Scientist: The target is a CsbD family protein from Ferrovibrio, possibly just one domain of it: MFSDRVETRATPPSWDRIERDWEHYAESVRERWGHLTDNDIAVIDGDRRLLVGKIQERYGIITDQAERQVEDWLQETSRTDHH

The starting design is a nanobody: QVQLVESGGGVVQTGDSLMLSCTVSGHVFDPKMYGWFRQTPRKQREFVAAIYWSTDRTIYGNSVKGRFTVSRDNAKNMVYLRMNSLKPEDTAVYFCAVIRRVEGPDGTLTVDYYWGQGTQVTVSS

Predicted complex (target, then binder):
Amino acid sequence: MFSDRVETRATPPSWDRIERDWEHYAESVRERWGHLTDNDIAVIDGDRRLLVGKIQERYGIITDQAERQVEDWLQETSRTDHH
Amino acid sequence: QVQLVESGGGVVQTGDSLMLSCTVSGHVFDPKMYGWFRQTPRKQREFVAAIYWSTDRTIYGNSVKGRFTVSRDNAKNMVYLRMNSLKPEDTAVYFCAVIRRVEGPDGTLTVDYYWGQGTQVTVSS
């Protein structure tokens, strides 16, 4: 019995792409982190370090935890944006 | 040390245009963008528009996209907000801001704001 395997894996979008198309990615950011205000999201404007910093501020968590959440979100986004 | 002064507010009618100006004086360390925000009583300040300090990149809130234009004149230290097709919902105190990057002692990046005193815009029907 032969099985056919596809080894294609989605890659995360680059932060340059996220920055350029922030309006699109900002929608999923709002869904993921409901404590971020619309003002936060506008000022972040795709800046990875600011996103991490605002998550820390609004959720009261440490840097490593916020960075893990952003990495998880990036992986989730790569699954939905692989086209 | 950093001072922002808004001008150009007033009472206008639905459909009118209005231009706000903001004079920025003083030295800003690590600036990111100029911003325009607005506030009605009992509500938090709402983001309206921003322009990057050193590029032509602009950002608009969804409610003003296509109607408002932010611009700057670095030689005059001025920031502008052209507001077209004004609606009663645009009635607010409009604030100019300088938004700068701040790195905390733990390496966390955040922002700080320098605010103007605001200028009232009232749009009647």
């Amino acid at each position: 019995m032969f099985s056919d395997r596809v080894e294609t894996r989605a890659t995360p979008p680059s932060w340059d792409r996220i920055e350029r198309d922030w309006e699109h990615y900002a929608e999923s950011v709002r869904e993921r982190w409901g404590h971020l205000t619309d003002n936060d999201i506008a000022v972040i404007d795709g800046d990875r370090r600011l996103l991490v910093g605002k998550i820390q501020e609004r959720y009261g968590i440490i840097t490593d935890q916020a960075e893990r959440q952003v990495e998880d979100w990036l992986q989730e986004t790569s699954r939905t944006d692989h086209h | 040390q950093v001072q922002l002064v808004e001008s150009g507010g007033g009472v206008v009618q639905t459909g009118d245009s209005l231009m706000l100006s903001c004079t920025v004086s003083g030295h800003v360390f690590d600036p990111k963008m100029y911003g325009w925000f607005r506030q009605t009583p009992r509500k938090q300040r709402e983001f309206v528009a921003a322009i990057y300090w050193s590029t032509d990149r602009t950002i608009y809130g969804n409610s003003v996209k296509g109607r408002f234009t932010v611009s700057r004149d670095n030689a005059k230290n001025m920031v502008y907000l052209r507001m077209n097709s004004l609606k009663p919902e645009d009635t607010a105190v409009y604030f100019c801001a300088v938004i700068r990057r701040v790195e905390g002692p733990d390496g966390t990046l955040t922002v700080d704001y320098y605010w103007g005193q605001g200028t009232q815009v009232t749009v009647s029907s």

Numbering is sequential along each chain, with no antibody scheme. How does the nanobody sit?

Colleague: Every structure and binding effect here is computed, not measured. The nanobody covers a largely helical surface. Its CDR2 gathers around the target's loop residue Asp45, while Lys32 in CDR1 pairs with the target's Asp47. CDR3 lies across the target's Val43, Arg49 and Leu50, and framework residues reach the target's Asn39, Ala42 and Glu23.

Scientist: The first step makes E103A and T108A in CDR3. Where does that stand against the parent sequence, our best design so far?

Colleague: About level in predicted binding, so neither mutation is kept. Ala103 gives up the glutamate's salt bridge to the target's Arg49, and Ala108, like the threonine, only grazes the target's Gly53, Gln56 and Thr63. The bridge seems dispensable here, perhaps because water competes well for exposed charges.

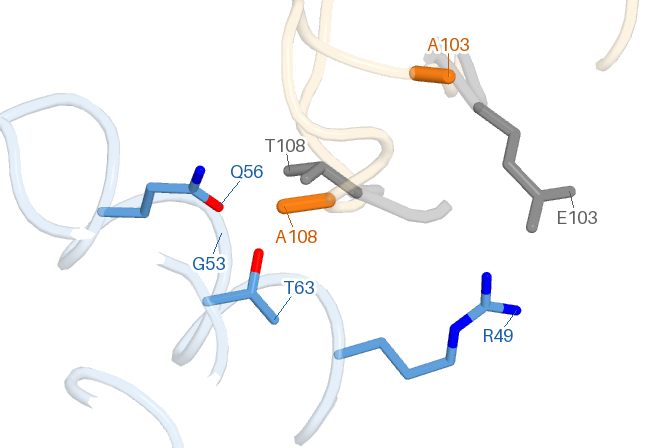
E103A and T108A near the target's Arg49, Gly53, Gln56 and Thr63, with old side chains gray, new ones orange and target residues blue. Throughout, dashed lines are the polar contacts of just the one model drawn; the text counts only contacts that most of the models share.

Scientist: What affinity change is expected from L109I with T110I, also in CDR3?

Colleague: A predicted decrease. Leu109 rests against the target's Arg49 and Leu50, but isoleucine, which branches nearer the backbone, keeps only Arg49. Ile110 loses the threonine's faint contacts, and the nanobody's Glu103 lets go of Arg49. Either mutation might be unsettling the loop.

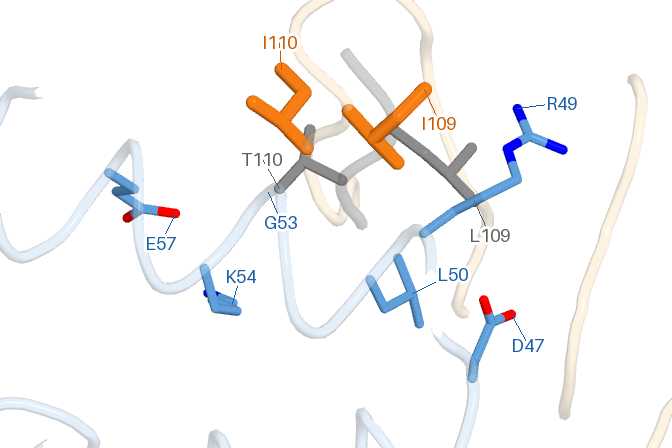
L109I and T110I beside the target's Arg49, Leu50, Lys54 and Glu57.

Scientist: Which way would Y52F in CDR2 and G107T in CDR3 move binding?

Colleague: Downward, in the prediction. Phe52 still leans on the target's Asp45 but lacks the hydroxyl that hydrogen-bonds to it. Thr107 retains the glycine's backbone bond to the target's Arg49. The missing hydroxyl is a plausible cause, though the pair doesn't isolate it.

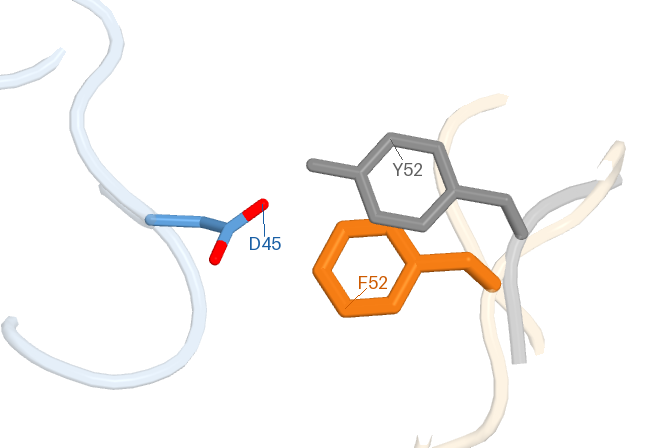
Y52F next to the target's Asp45.

Scientist: How would you sum up I59Y in CDR2 with Y113I in CDR3?

Colleague: A steep predicted decline. In the parent sequence, Ile59 sits against the target's Asp45 and Tyr113 brushes the target's Val43. The variant can't be placed reliably, so its contacts are unknown. A tyrosine at 59 may be too bulky, but that is a guess.

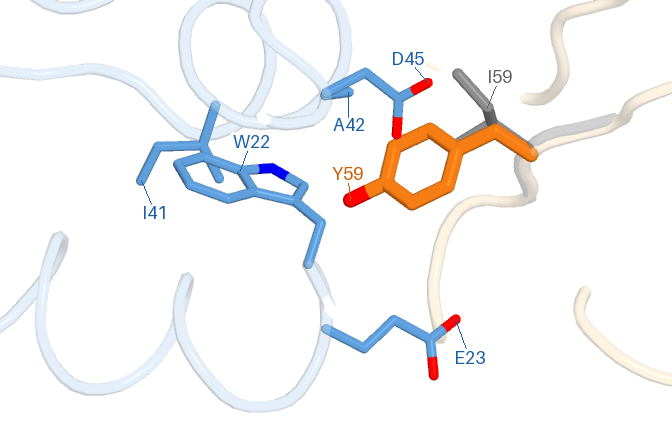
I59Y, with the variant laid onto the earlier design's pose, near the target's Trp22, Glu23, Ala42 and Asp45.

Scientist: Do K32W in CDR1 and L109A in CDR3 improve recognition of the target?

Colleague: Yes, predicted recognition improves, and both enter the parent sequence. Trp32 gives up the lysine's salt bridge to the target's Asp47 and makes only light contacts, but the nanobody's Arg101 takes over that bridge, despite coming near the target's positive Arg49. Ala109 still touches the target's Arg49 and Leu50 and adds a backbone-to-backbone hydrogen bond with Arg49. The smaller side chain may let the chains draw closer.

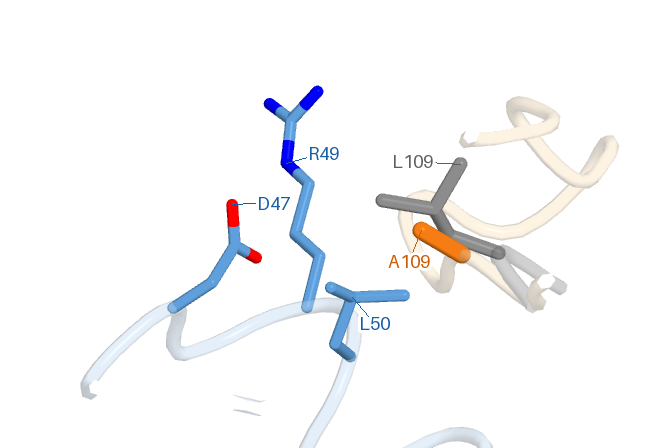
L109A beside the target's Asp47, Arg49 and Leu50.

Scientist: Where does A109P with Y113M stand against that parent sequence?

Colleague: Far behind in predicted binding. Proline has no backbone amide hydrogen to donate, and Pro109 loses both the bond to the target's Arg49 and the contact with its Leu50. Met113 has no lasting partner. New hydrogen bonds from CDR3 to the target's Gln56 and Thr63 apparently don't compensate.

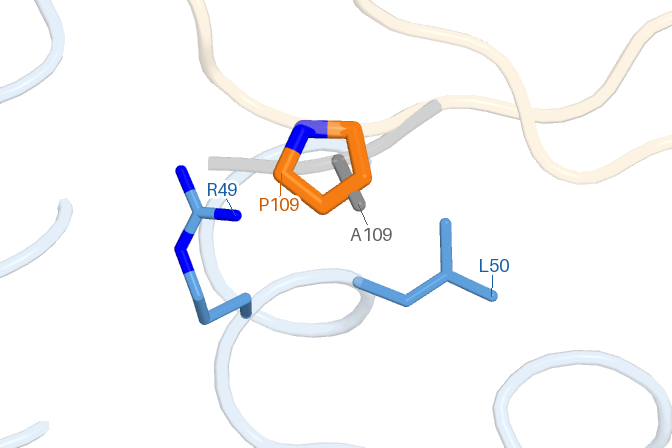
A109P against the target's Arg49 and Leu50.

Scientist: What is the expected affinity change for R57G in CDR2 with R101K in CDR3?

Colleague: A large predicted decrease. Gly57 has no side chain to replace the arginine's salt bridge with the target's Asp45, whereas Lys101 keeps the contacts with the target's Asp47 and Leu50. That points toward position 57, without proving it.

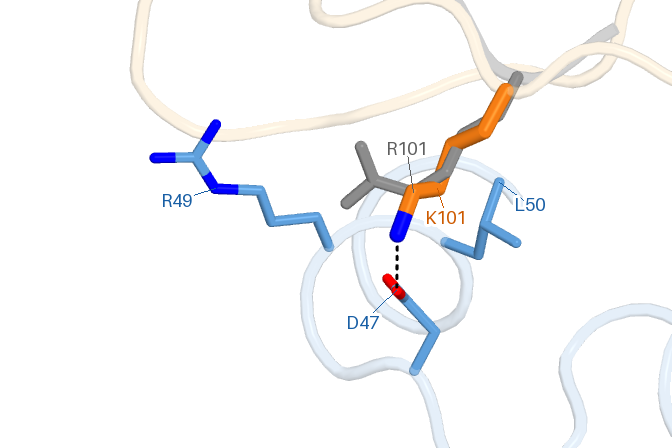
R101K near the target's Asp47, Arg49 and Leu50.

Scientist: In what direction would Y52R with T108A take binding?

Colleague: Upward, as modeled, and both are carried forward. Tyr52 offers the target's Asp45 a hydrogen bond, while the longer, positive Arg52 forms salt bridges with both Asp45 and the target's Glu19. Ala108 loosens the threonine's contact with the target's Val52, Gly53 and Thr63. The nanobody's Trp32 also gains a hydrogen bond to the backbone of the target's Val43. Matching that acidic patch is the likelier benefit, though Arg52 isn't tested alone.

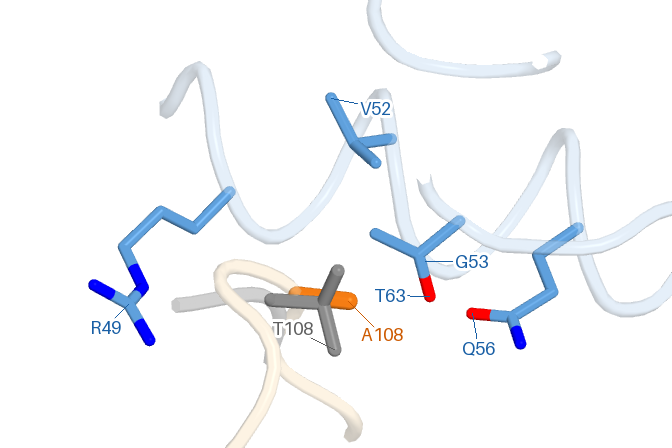
T108A near the target's Arg49, Val52, Gly53, Gln56 and Thr63.

Scientist: What follows from I99F and Y113R in CDR3?

Colleague: A sharp decline in predicted binding. Phe99 meets the target's Val43 as isoleucine does, but Arg113 puts a positive charge near the target's Lys54. The nanobody's Arg45 also loses its backbone bond to the target's Asn39. Repulsion, a bulkier ring or both could be responsible.

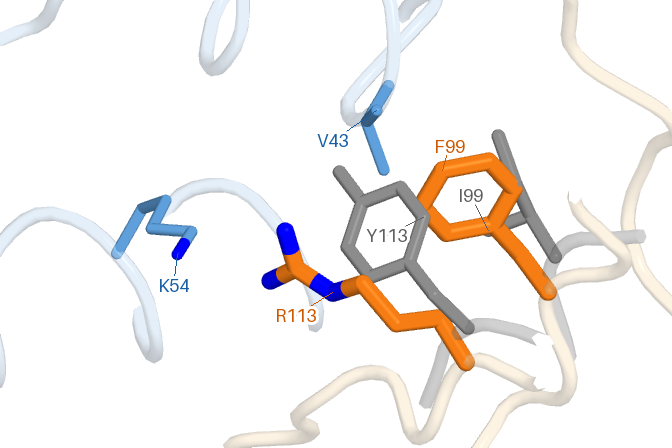
I99F and Y113R with the target's Val43 and Lys54.

Scientist: Does G107N with Y113H improve recognition?

Colleague: No, predicted recognition is essentially unaffected, and the parent sequence stays. Asn107 hydrogen-bonds to the target's Arg49 and Glu67, which glycine only skims, and His113 loses a faint contact with the target's Val43. Extra hydrogen bonds needn't help, since polar groups must shed water to form them.

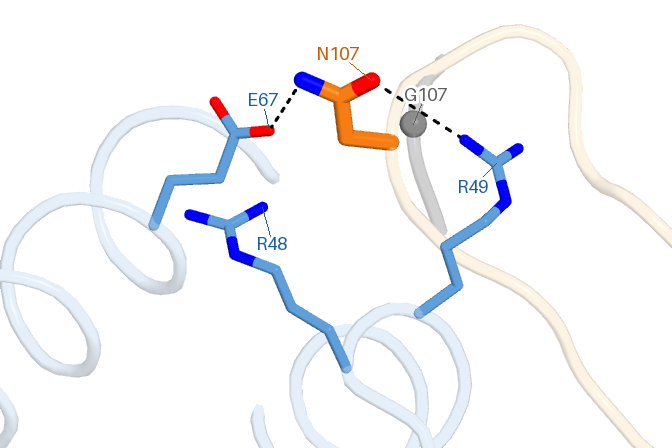
G107N among the target's Arg48, Arg49 and Glu67.

Scientist: How does W32Q with G107L compare with the parent sequence?

Colleague: It is predicted to fall far behind. Trp32 bonds to the backbone of the target's Val43 and lies against its Asp47 and Leu50, whereas Gln32 makes only glancing contacts. Leu107 places a hydrophobic group against the target's charged Glu67. The broad indole ring is probably missed, though the leucine may cost something too.

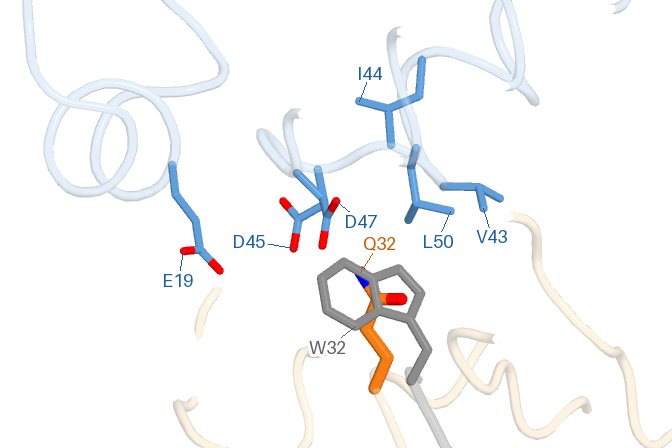
W32Q near the target's Val43, Ile44, Asp47 and Leu50.

Scientist: What happens to expected affinity with I99P and A109S?

Colleague: The prediction is a large decrease. Locally little seems lost: Pro99 still touches the target's Val43, and Ser109 keeps the alanine's contacts while adding a hydrogen bond to the target's Arg49. But the framework's Arg45 and Phe47 lose their backbone bonds to the target's Asn39. Proline may distort the base of CDR3, although serine isn't cleared.

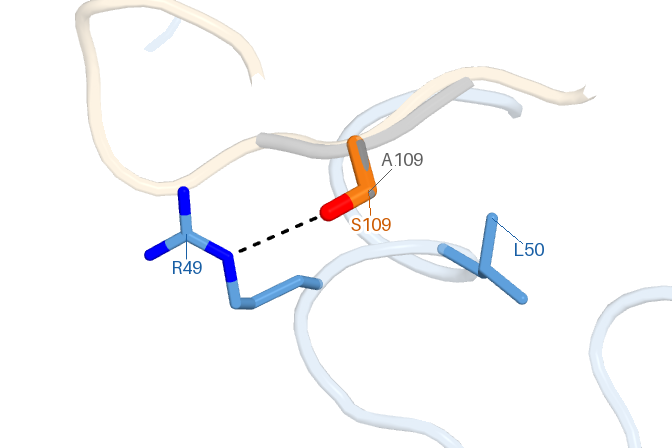
A109S beside the target's Arg49 and Leu50.

Scientist: Which way does binding go with R52E and R101G?

Colleague: Steeply downward in the prediction, with no trustworthy placement for the variant. Arg52 pairs with the target's Glu19 and Asp45, and Arg101 with its Asp47. Glutamate would presumably be repelled by those acids, and glycine offers no charge at all.

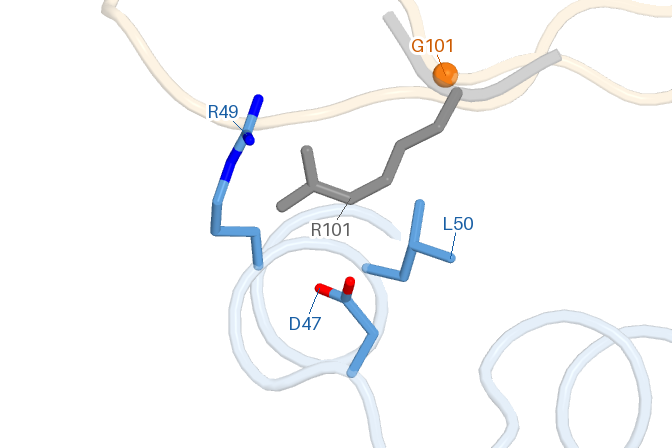
R101G near the target's Asp47, Arg49 and Leu50.

Scientist: What is the short verdict on R57Y in CDR2 with G104D in CDR3?

Colleague: A major predicted decline. Tyr57 still rests on the target's Asp45, but without the arginine's salt bridge or its hydrogen bond to the backbone of the target's Glu19. Asp104 loses the glycine's backbone bond to the target's Arg49. As with Gly57, the missing positive charge is a suspect.

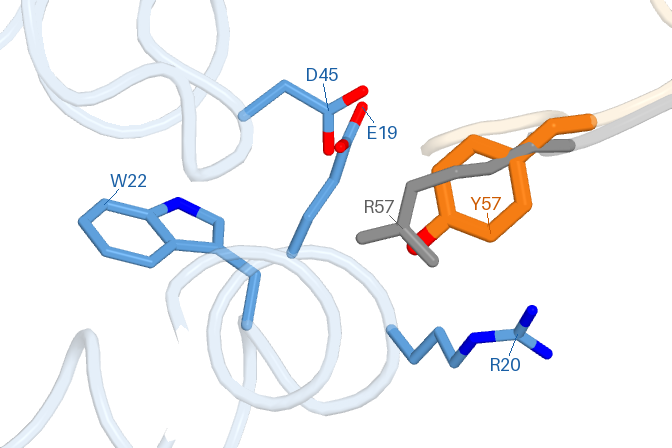
R57Y near the target's Glu19, Arg20, Trp22 and Asp45.

Scientist: Is the target recognized better with D106E and A109F in CDR3?

Colleague: No, predicted recognition worsens greatly. Glu106 leaves the target's Thr63, and Phe109 keeps the target's Leu50 but loses the backbone bond to its Arg49. The whole nanobody shifts, and its Trp32 loses its former contacts. A large ring may not fit where alanine sits so close.

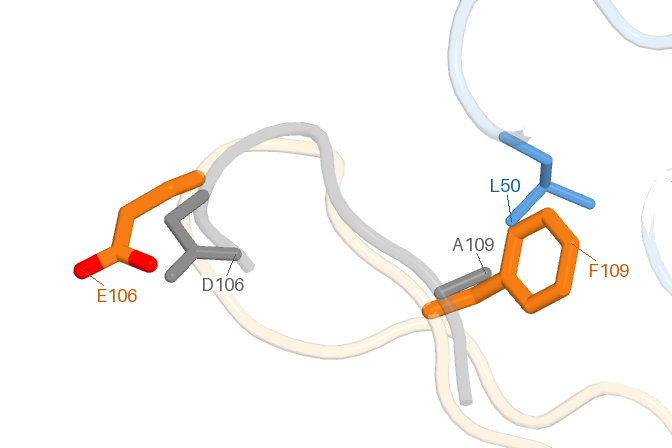
A109F and D106E, with the old binder laid onto the new pose, near the target's Leu50.

Scientist: Where do M33T in CDR1 and I99V in CDR3 leave the design?

Colleague: Behind the parent sequence in predicted binding. Thr33 loses the methionine's light contacts with the target's Ala42, Val43 and Asp45, and Val99 hardly reaches Val43. Both side chains are shorter, which probably leaves that hydrophobic spot less well covered.

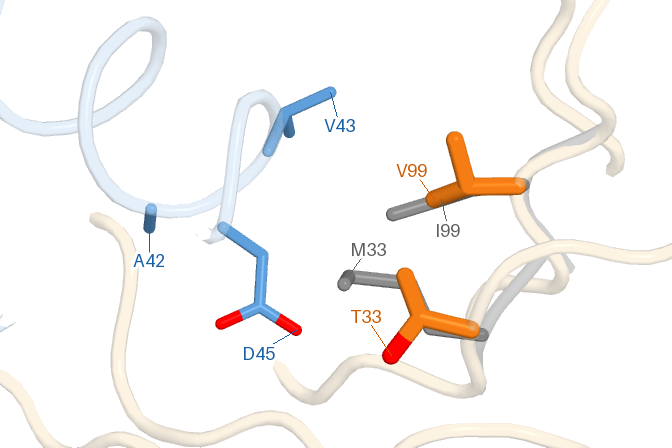
M33T and I99V around the target's Ala42, Val43 and Asp45.

Scientist: What affinity change is expected for R57K with D106S?

Colleague: A predicted increase, so both join the parent sequence. Lys57 preserves the arginine's salt bridge to the target's Asp45 and its bond to the backbone of the target's Glu19. Ser106 stays against the target's Thr63 and adds a backbone hydrogen bond to its Arg49. That bond may help, but it also appears in the Gly107 variants without a gain, so the contacts don't fully explain this.

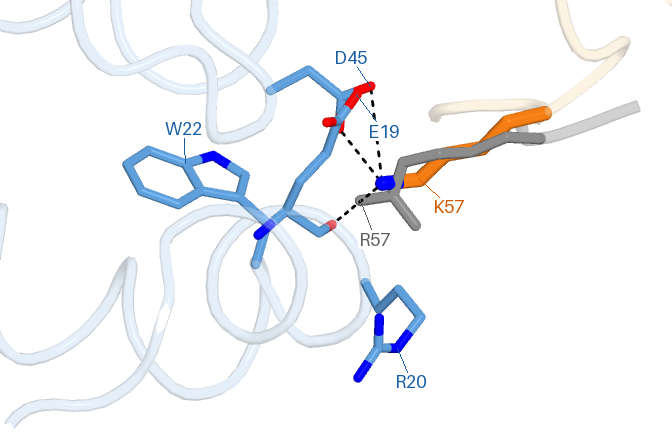
R57K near the target's Glu19, Arg20, Trp22 and Asp45.

Scientist: How would E103A together with T110I move binding?

Colleague: Far downward, as computed. Ala103 drops the salt bridge to the target's Arg49, and Ile110 loses a slight contact with its Leu50. The nanobody shifts, pulling its Trp32 off the target's Asp47 and Leu50. E103A belongs to a neutral pair earlier and T110I to an unfavorable one, which casts suspicion on Ile110, though the parent sequence has since changed.

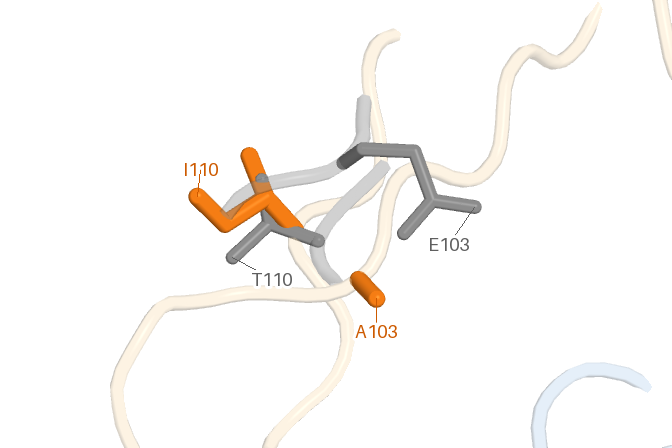
E103A and T110I, with the old binder laid onto the new pose and no target residue close enough to draw.

Scientist: And the consequence of R101N with Y113R, briefly?

Colleague: A large predicted decline. Asn101 still touches the target's Leu50 but can't form the salt bridge to its Asp47. Arg113, like tyrosine, just brushes the target's Val43. The lost bridge is the visible change, although Arg113 appears in another poor variant and may share the blame.

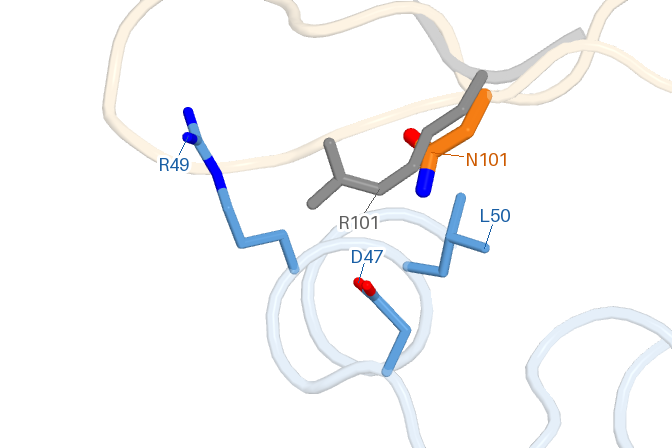
R101N near the target's Asp47, Arg49 and Leu50.

Scientist: Which design is best overall?

Colleague: The one carrying K32W, Y52R, R57K, D106S, T108A and L109A. Its predicted binding is far better than the starting design's, and its interface is modeled with confidence: QVQLVESGGGVVQTGDSLMLSCTVSGHVFDPWMYGWFRQTPRKQREFVAAIRWSTDKTIYGNSVKGRFTVSRDNAKNMVYLRMNSLKPEDTAVYFCAVIRRVEGPSGAATVDYYWGQGTQVTVSS

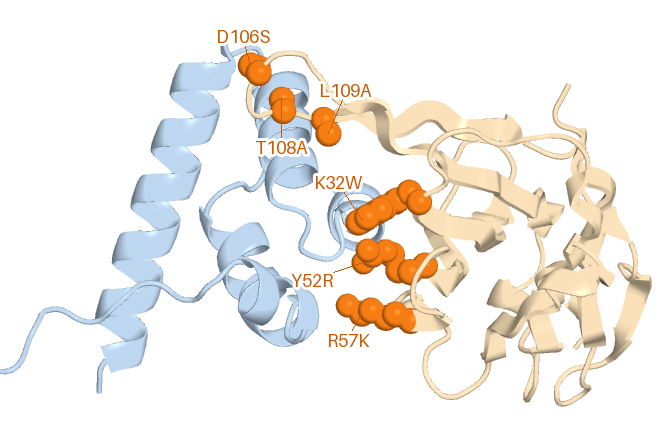
The whole final complex, with the target pale blue, the binder pale orange and side chains that differ from the start as orange spheres.

Scientist: So what does this target want from a binder?

Colleague: The predictions favor positive side chains facing its acids: the nanobody's Arg52 and Lys57 at the target's Glu19 and Asp45, Arg101 at Asp47, and Lys65 at Glu23. They favor hydrophobic cover for the target's Val43 and Leu50, supplied by the nanobody's Trp32, Met33, Ile99 and Val111. Along the target's Arg49, small binder residues such as Ser106, Ala108 and Ala109 make backbone hydrogen bonds, while the framework's Arg45 and Phe47 hold the target's Asn39.

Because the mutations come in pairs, the warnings are inferences. On the nanobody, the predictions argue against removing the positive charge at 52, 57 or 101, replacing Trp32 or Ile99, putting proline or a bulky ring at 109, and introducing Tyr59, Ile110 or Arg113. They favor matched charges and a close fit over simply adding hydrogen bonds.